The nanobody covered a largely helical patch of its target, a DUF982 domain-containing protein from the Rhizobium/Agrobacterium group. The patch ran from aromatic side chains, across leucine and alanine, to an acidic edge beside a loop tyrosine. Nothing was measured in a lab: the structures came from a prediction model, and each outcome from its scoring of the interface.

Target sequence: MTTSELKVAVRPLHVEIDGVGRYRQVFSVDDLAALLLGGGWPQSAKADPAFHRALATSLDAMELYIDPETAREAFVRAAHAAGMHVLPDDMAEMRKAG

Starting nanobody: EVQLLESGGGLVQAGDSLRLSCAASGRTFRSKLMGWFRQAPGKEREFVAAIILIGGFTYYADSVKGRFTISRDNAKNTVYLQMNSLKPEDTAIYYCAAARRLYALRYYGPSNYDYWGQGTQVTVSS

The two are predicted to dock like this:
């Protein structure tokens, strides 16, 4: 039995985690959890409360205990706290800076 | 069904160390959070420490930070509480608890835990 059919979809995003201006696309709450737990997430950012909330909501969303959109919102806040941009969420603000 | 069994309690003197263990068993163990609570006579059960089993992130009550350490053995379904620099006010029955949901990381709330051990007594004499 394959588990790939069990991933919980999230409204897609691209997060700037692979370096400045380098984005990785996310399609599921499983992807959110993997990024938060992975070696690419800045270690200093793992002390921020936003990181812990994003991790908790992603894990609960994987089992459908909460709405995936809630996990997505928490993830975006964690990314911002870590100094990463998120697309499309940050498009308006990035245009004003440019 | 998850069953939790605490061990390692006892009588010690102030300043001593003690290590509690919580062995988890059951047909399927799917908890994401494990924690320790304690209850002194006449008082409410209070949060001591918690660990998210995926990732190993830990949380502590202010009264025990720097003295107590929660940890887990990845090879066993066991969580530990290392208690250093024990004080008479640490005297209590210590309970292991486990939760299937993180509840937006509300680790301090006993109502958010699904499974509880029977407790182990820790007595710290002055």
């Amino acid at each position: 039995m394959t588990t790939s059919e069990l991933k919980v979809a999230v409204r897609p995003l691209h997060v700037e985690i692979d370096g400045v201006g380098r984005y990785r696309q996310v399609f599921s709450v499983d992807d959110l959890a993997a990024l938060l737990l992975g070696g690419g997430w800045p270690q200093s950012a793992k002390a921020d409360p936003a990181f812990h909330r994003a991790l908790a909501t992603s894990l609960d969303a994987m089992e459908l205990y909460i709405d995936p959109e809630t996990a997505r919102e928490a993830f975006v806040r964690a990314a911002h706290a870590a100094g990463m941009h998120v697309l499309p969420d940050d498009m308006a603000e990035m245009r004003k800076a440019g | 069904e998850v069953q939790l069994l605490e061990s390692g309690g006892g009588l010690v003197q102030a300043g001593d160390s003690l290590r509690l263990s919580c062995a988890a068993s059951g047909r399927t163990f799917r908890s994401k959070l494990m924690g320790w609570f304690r209850q002194a006579p006449g008082k409410e059960r209070e949060f001591v420490a918690a660990i998210i089993l995926i990732g190993g992130f830990t949380y502590y009550a202010d009264s025990v930070k720097g003295r107590f350490t929660i940890s887990r053995d990845n090879a066993k379904n066991t969580v530990y509480l290392q208690m250093n620099s024990l004080k008479p006010e640490d005297t209590a029955i210590y309970y292991c608890a486990a939760a299937r949901r993180l509840y937006a990381l509300r680790y301090y709330g006993p109502s958010n835990y699904d499974y509880w051990g029977q407790g182990t007594q820790v007595t710290v004499s002055s």

Numbering runs sequentially along each chain and follows no antibody scheme. At the start, the binder's CDR2 lay against target F51, H52 and L55, CDR1 reached target L59 and E63, and CDR3 spanned target H52 to Y65. Every change was made in the binder, on the best design so far, called the parent.

## Trial 1: Y59→S, R101→L

In CDR2, Y59 lay against target H52 and hydrogen-bonded to it, while R101 in CDR3 rested on target Y65. The variant scored far below the parent, with no reliable pose. Serine was probably too short to replace the tyrosine at the histidine, though the leucine may have contributed.

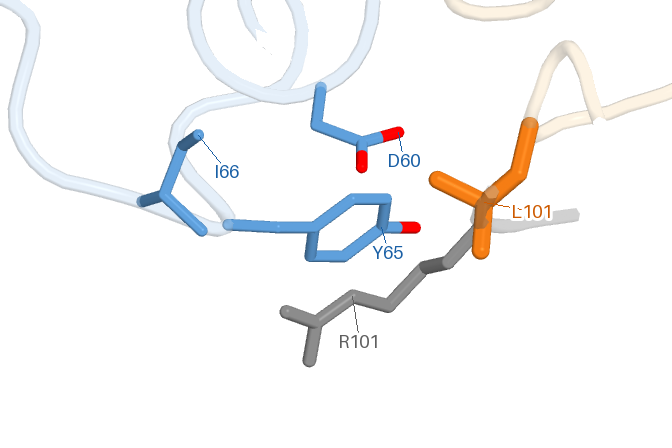
R101→L near target D60, Y65 and I66, with the old side chain gray, the new one orange and target residues blue. The close-ups each come from a single predicted structure, whose polar contacts are dashed; the description keeps to bonds found in a majority of the models.

## Trial 2: R100→Y, Y103→F, A104→V

All three positions were in CDR3. R100 grazed target Y65, the backbone of Y103 hydrogen-bonded to target D60, and A104 brushed target R53, A56 and D60. This combination scored below the parent, and its placement was uncertain. Phenylalanine could in principle keep a backbone bond, so crowding by valine or the lost charge near the acidic edge seemed likelier causes.

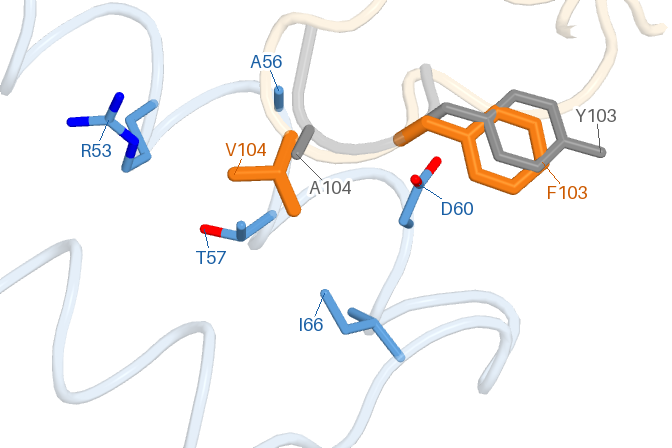
A104→V and Y103→F beside target R53, A56, T57 and D60.

## Trial 3: K32→R, L105→S

K32 in CDR1 lay across target L59 and formed a salt bridge with target E63. L105 in CDR3 covered target H52 and A56. With both replaced, the design scored far below the parent and had no dependable pose. Arginine kept the charge but changed its geometry, and serine gave up nonpolar bulk. Either could have been responsible.

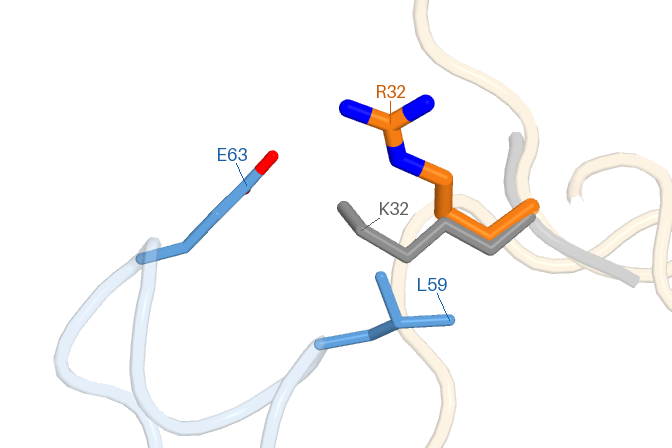
K32→R overlaid on the parent's pose, with target L59 and E63.

## Trial 4: I52→M, I54→V

These CDR2 isoleucines made only glancing contact, I52 with target L55 and L59, and I54 with target L37 and L59. The pair scored above the parent and was carried forward. M52 now packed against target L55, and V54 against target L59. A flexible methionine and a smaller valine may have fitted this leucine surface more closely, although their contributions were not separated.

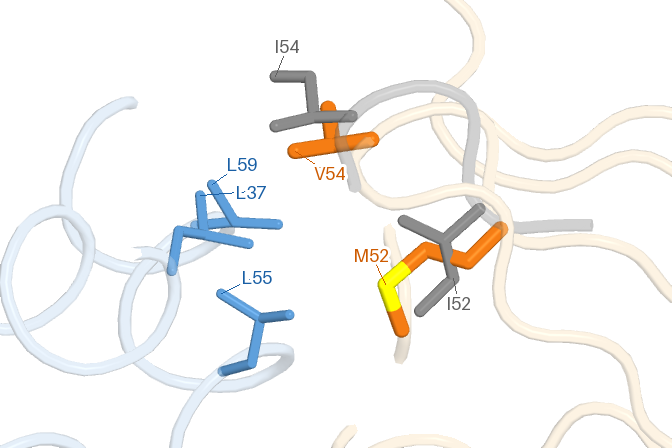
I52→M and I54→V among target L37, L55 and L59.

## Trial 5: A104→G, Y108→D

In the new parent, A104 skimmed target R53, A56 and T57, while Y108, farther along CDR3, had no persistent contact. Scoring above the parent, this variant replaced it. G104 kept those light contacts and also brushed target D60, whereas D108 stayed off the interface. The contacts did little to explain the gain, though glycine may have let the loop settle against the helix.

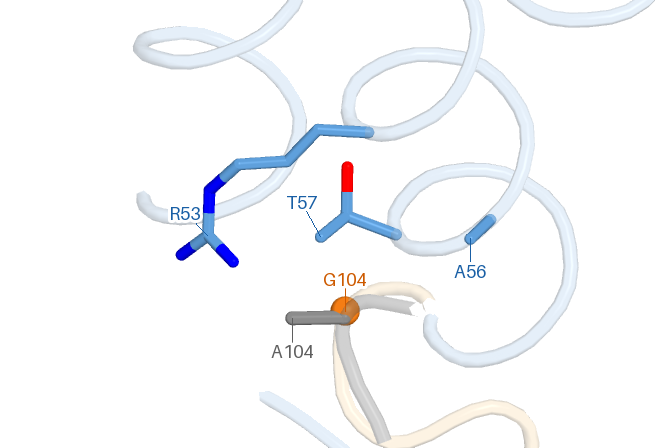
A104→G next to target R53, A56 and T57.

## Trial 6: F57→M, R101→L, G104→L

F57 in CDR2 nestled against target F51, H52 and L55. R101 rested on target Y65, and G104 lay lightly along the helix. The result scored far below the parent, without a trustworthy pose. Methionine removed a ring from an aromatic cluster, and leucine at 104 added bulk where there was probably little room.

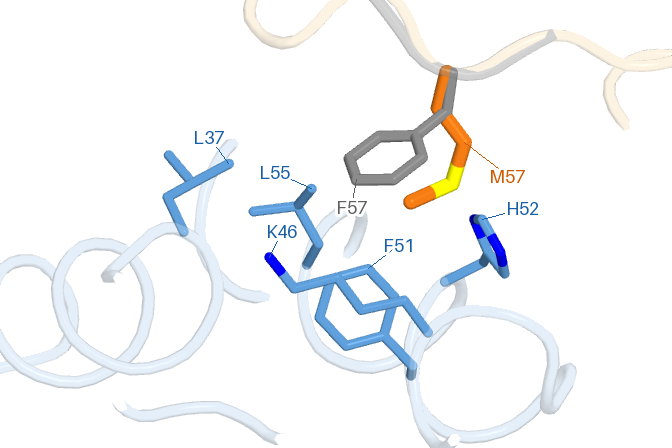
F57→M overlaid on the parent's pose, near target F51, H52 and L55.

## Trial 7: L53→R, L102→P

L53 in CDR2 had no lasting contact. L102 in CDR3 packed against target A56 and L59, and its backbone hydrogen-bonded to target D60. This design scored far below the parent and could not be placed reliably. Proline was the stronger suspect, since it shortens the nonpolar side chain and lacks a backbone NH to donate.

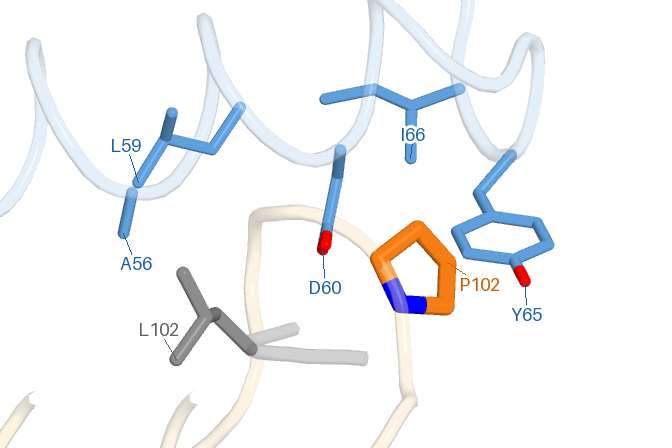
L102→P overlaid on the parent's pose, with target A56, L59 and D60.

## Trial 8: L102→K, L105→I

The two leucines shared target A56, with L102 also meeting target L59 and D60, and L105 meeting target H52. Together, the changes scored far below the parent and left the pose unresolved. Lysine would have brought charge onto a nonpolar spot, while isoleucine's earlier branch may have fitted poorly.

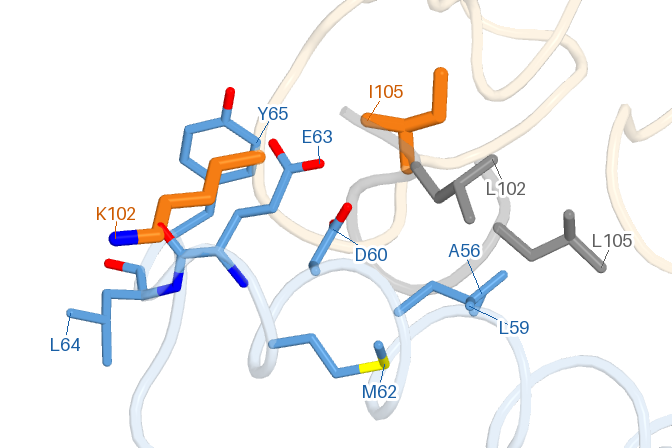
L102→K and L105→I overlaid on the parent's pose, near target A56, L59 and D60.

## Trial 9: V54→I, L102→T

V54 and L102 both pressed on target L59, and the first change restored the starting residue. The variant scored far below the parent, with no credible pose. Isoleucine at 54 had been compatible with the starting interface, which pointed toward threonine, probably too short and polar to stand in for leucine.

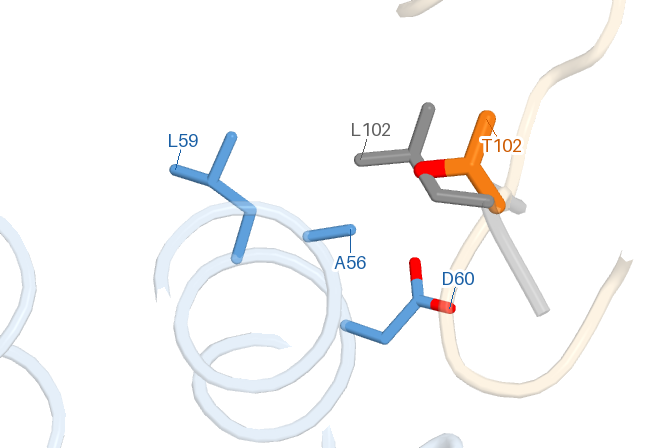
L102→T overlaid on the parent's pose, beside target A56, L59 and D60.

## Trial 10: F57→L, R100→F, L102→E

F57 sat against target F51, H52 and L55, R100 grazed target D60 and Y65, and L102 covered target A56 and L59. The three changes scored far below the parent and yielded no firm placement. Glutamate beside target D60 could have been repelled, especially with a neighboring positive charge removed. Losing the ring at 57 may have added to the cost.

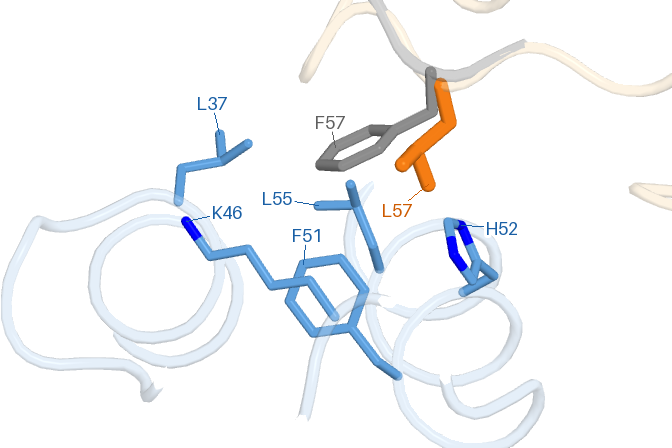
F57→L overlaid on the parent's pose, near target F51, H52 and L55.

## Trial 11: R101→P, G104→W

R101 leaned on target Y65, and G104 brushed target R53, A56, T57 and D60. The pair scored far below the parent, its position on the target uncertain. Proline may have distorted CDR3, and tryptophan was unlikely to fit where glycine already met the helix.

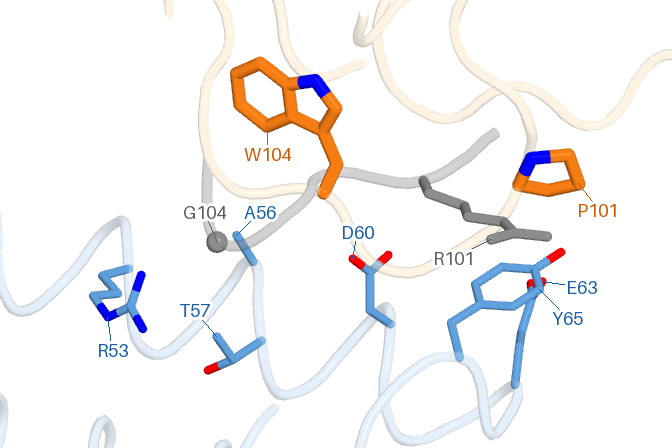
R101→P and G104→W overlaid on the parent's pose, with target A56, D60 and Y65.

## Trial 12: K32→D, Y103→K, G104→Q

K32 supplied the salt bridge to target E63, Y103 made a backbone bond to target D60, and G104 skimmed the helix. Their replacements scored far below the parent, with no settled pose. Aspartate facing target E63 would have turned attraction into repulsion, a plausible cause, although the other changes could not be excluded.

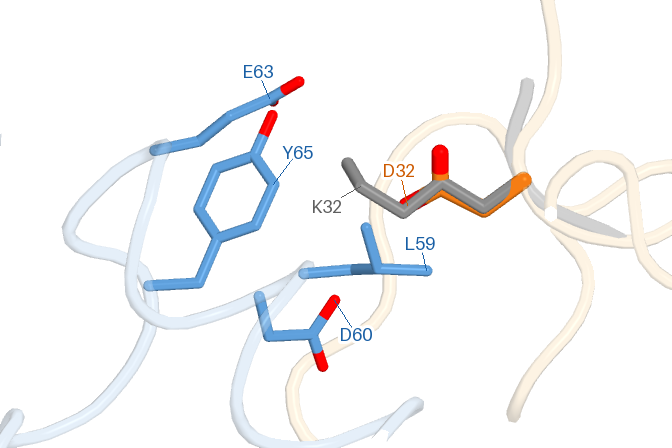
K32→D overlaid on the parent's pose, near target L59, D60 and E63.

## Trial 13: Y59→R, R100→I

Y59 both packed against and hydrogen-bonded to target H52, while R100 lightly touched target D60 and Y65. The design scored far below the parent and lacked a convincing pose. Arginine can donate hydrogen bonds but may not have reproduced the tyrosine's fit, and isoleucine removed a charge near the acidic edge.

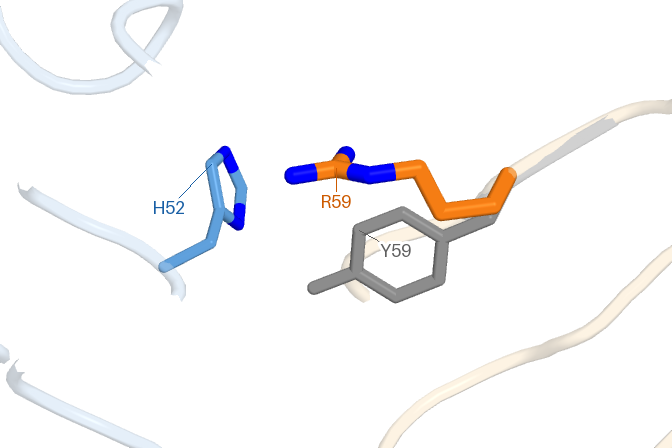
Y59→R overlaid on the parent's pose, with target H52.

## Trial 14: L102→K, Y103→W, G104→Q

This stretch of CDR3 lay over target A56, with L102 reaching target L59 and the backbones of L102 and Y103 bonding to target D60. The altered loop scored far below the parent and found no reliable placement. Charge at 102 and added bulk at 103 and 104 may have pushed it off the helix.

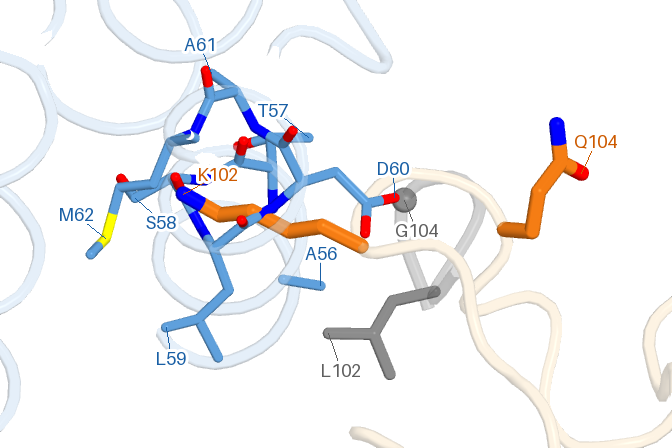
L102→K and G104→Q overlaid on the parent's pose, along target A56, T57, L59 and D60.

## Trial 15: F57→Y, L105→Y

Both residues packed against target H52, with F57 also meeting target F51 and L55, and L105 meeting target A56. The two tyrosines scored far below the parent, leaving the pose in doubt. A hydroxyl at 57 may have been awkward to bury, or a ring at 105 too large.

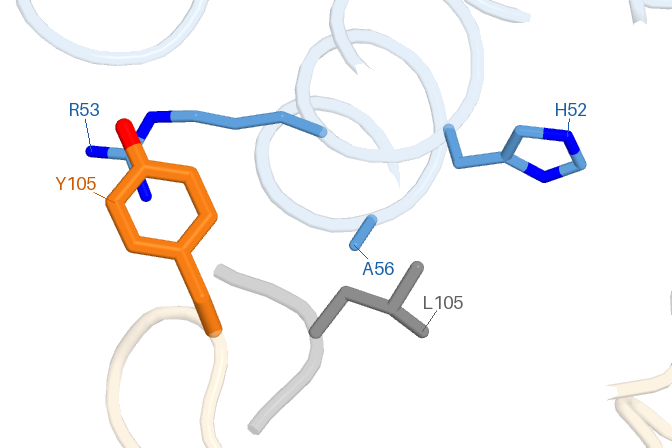
L105→Y overlaid on the parent's pose, beside target H52, R53 and A56.

## Trial 16: R101→Y, Y103→R, G109→V

R101 rested on target Y65, Y103 held target D60 through its backbone, and G109 in CDR3 made no regular contact. This variant scored above the parent and was kept. Y101 spread across target D60, E63 and Y65. R103 retained the backbone bond and both packed against and hydrogen-bonded to target Y65. The unchanged R100 gained a salt bridge with target E63, while V109 remained off the interface. Fuller coverage of the acidic edge probably helped, but no change was tested alone.

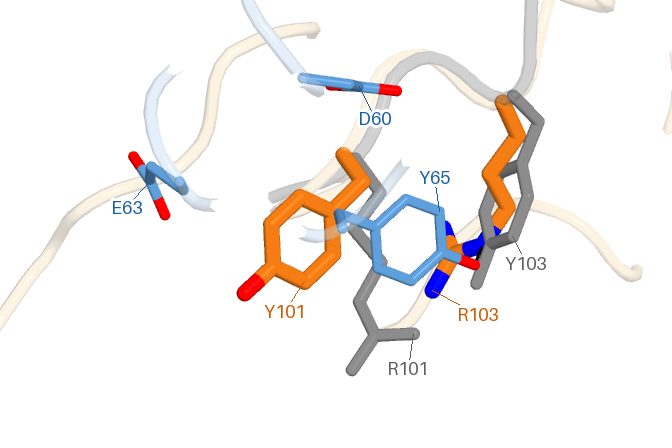
R101→Y and Y103→R with target D60, E63 and Y65.

## The best design

The trial 16 variant was the best overall, carrying I52→M, I54→V, R101→Y, Y103→R, A104→G, Y108→D and G109→V. It scored far above the start, with moderate confidence in its predicted interface.

Final nanobody: EVQLLESGGGLVQAGDSLRLSCAASGRTFRSKLMGWFRQAPGKEREFVAAIMLVGGFTYYADSVKGRFTISRDNAKNTVYLQMNSLKPEDTAIYYCAAARYLRGLRYDVPSNYDYWGQGTQVTVSS

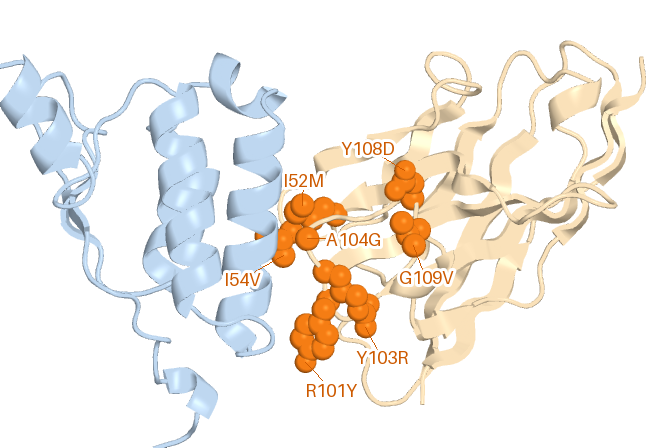
The final complex, with the target pale blue, the binder pale orange and side chains that differ from the start as orange spheres.

## What the predictions favored

Because changes always came in groups, the preferences at single positions were inferences. Over the helix, the predictions favored closely fitted nonpolar side chains: binder M52 and V54 on target L55 and L59, F57 on target F51, H52 and L55, and L102 on target A56 and L59. Binder Y59 and L105 completed the cover of target H52.

At the acidic edge, they favored binder K32 and R100 paired with target E63, backbone bonds from 102 and 103 to target D60, and Y101 and R103 against target Y65.

The changes to avoid were bulk at binder 104, where glycine was preferred, charged or polar residues at 102, proline at 101 or 102, and acidic side chains facing target D60 or E63. Every variant that replaced binder K32, F57, Y59, R100, L102 or L105 scored below its parent, even with a conservative substitute, so the predictions favored keeping them.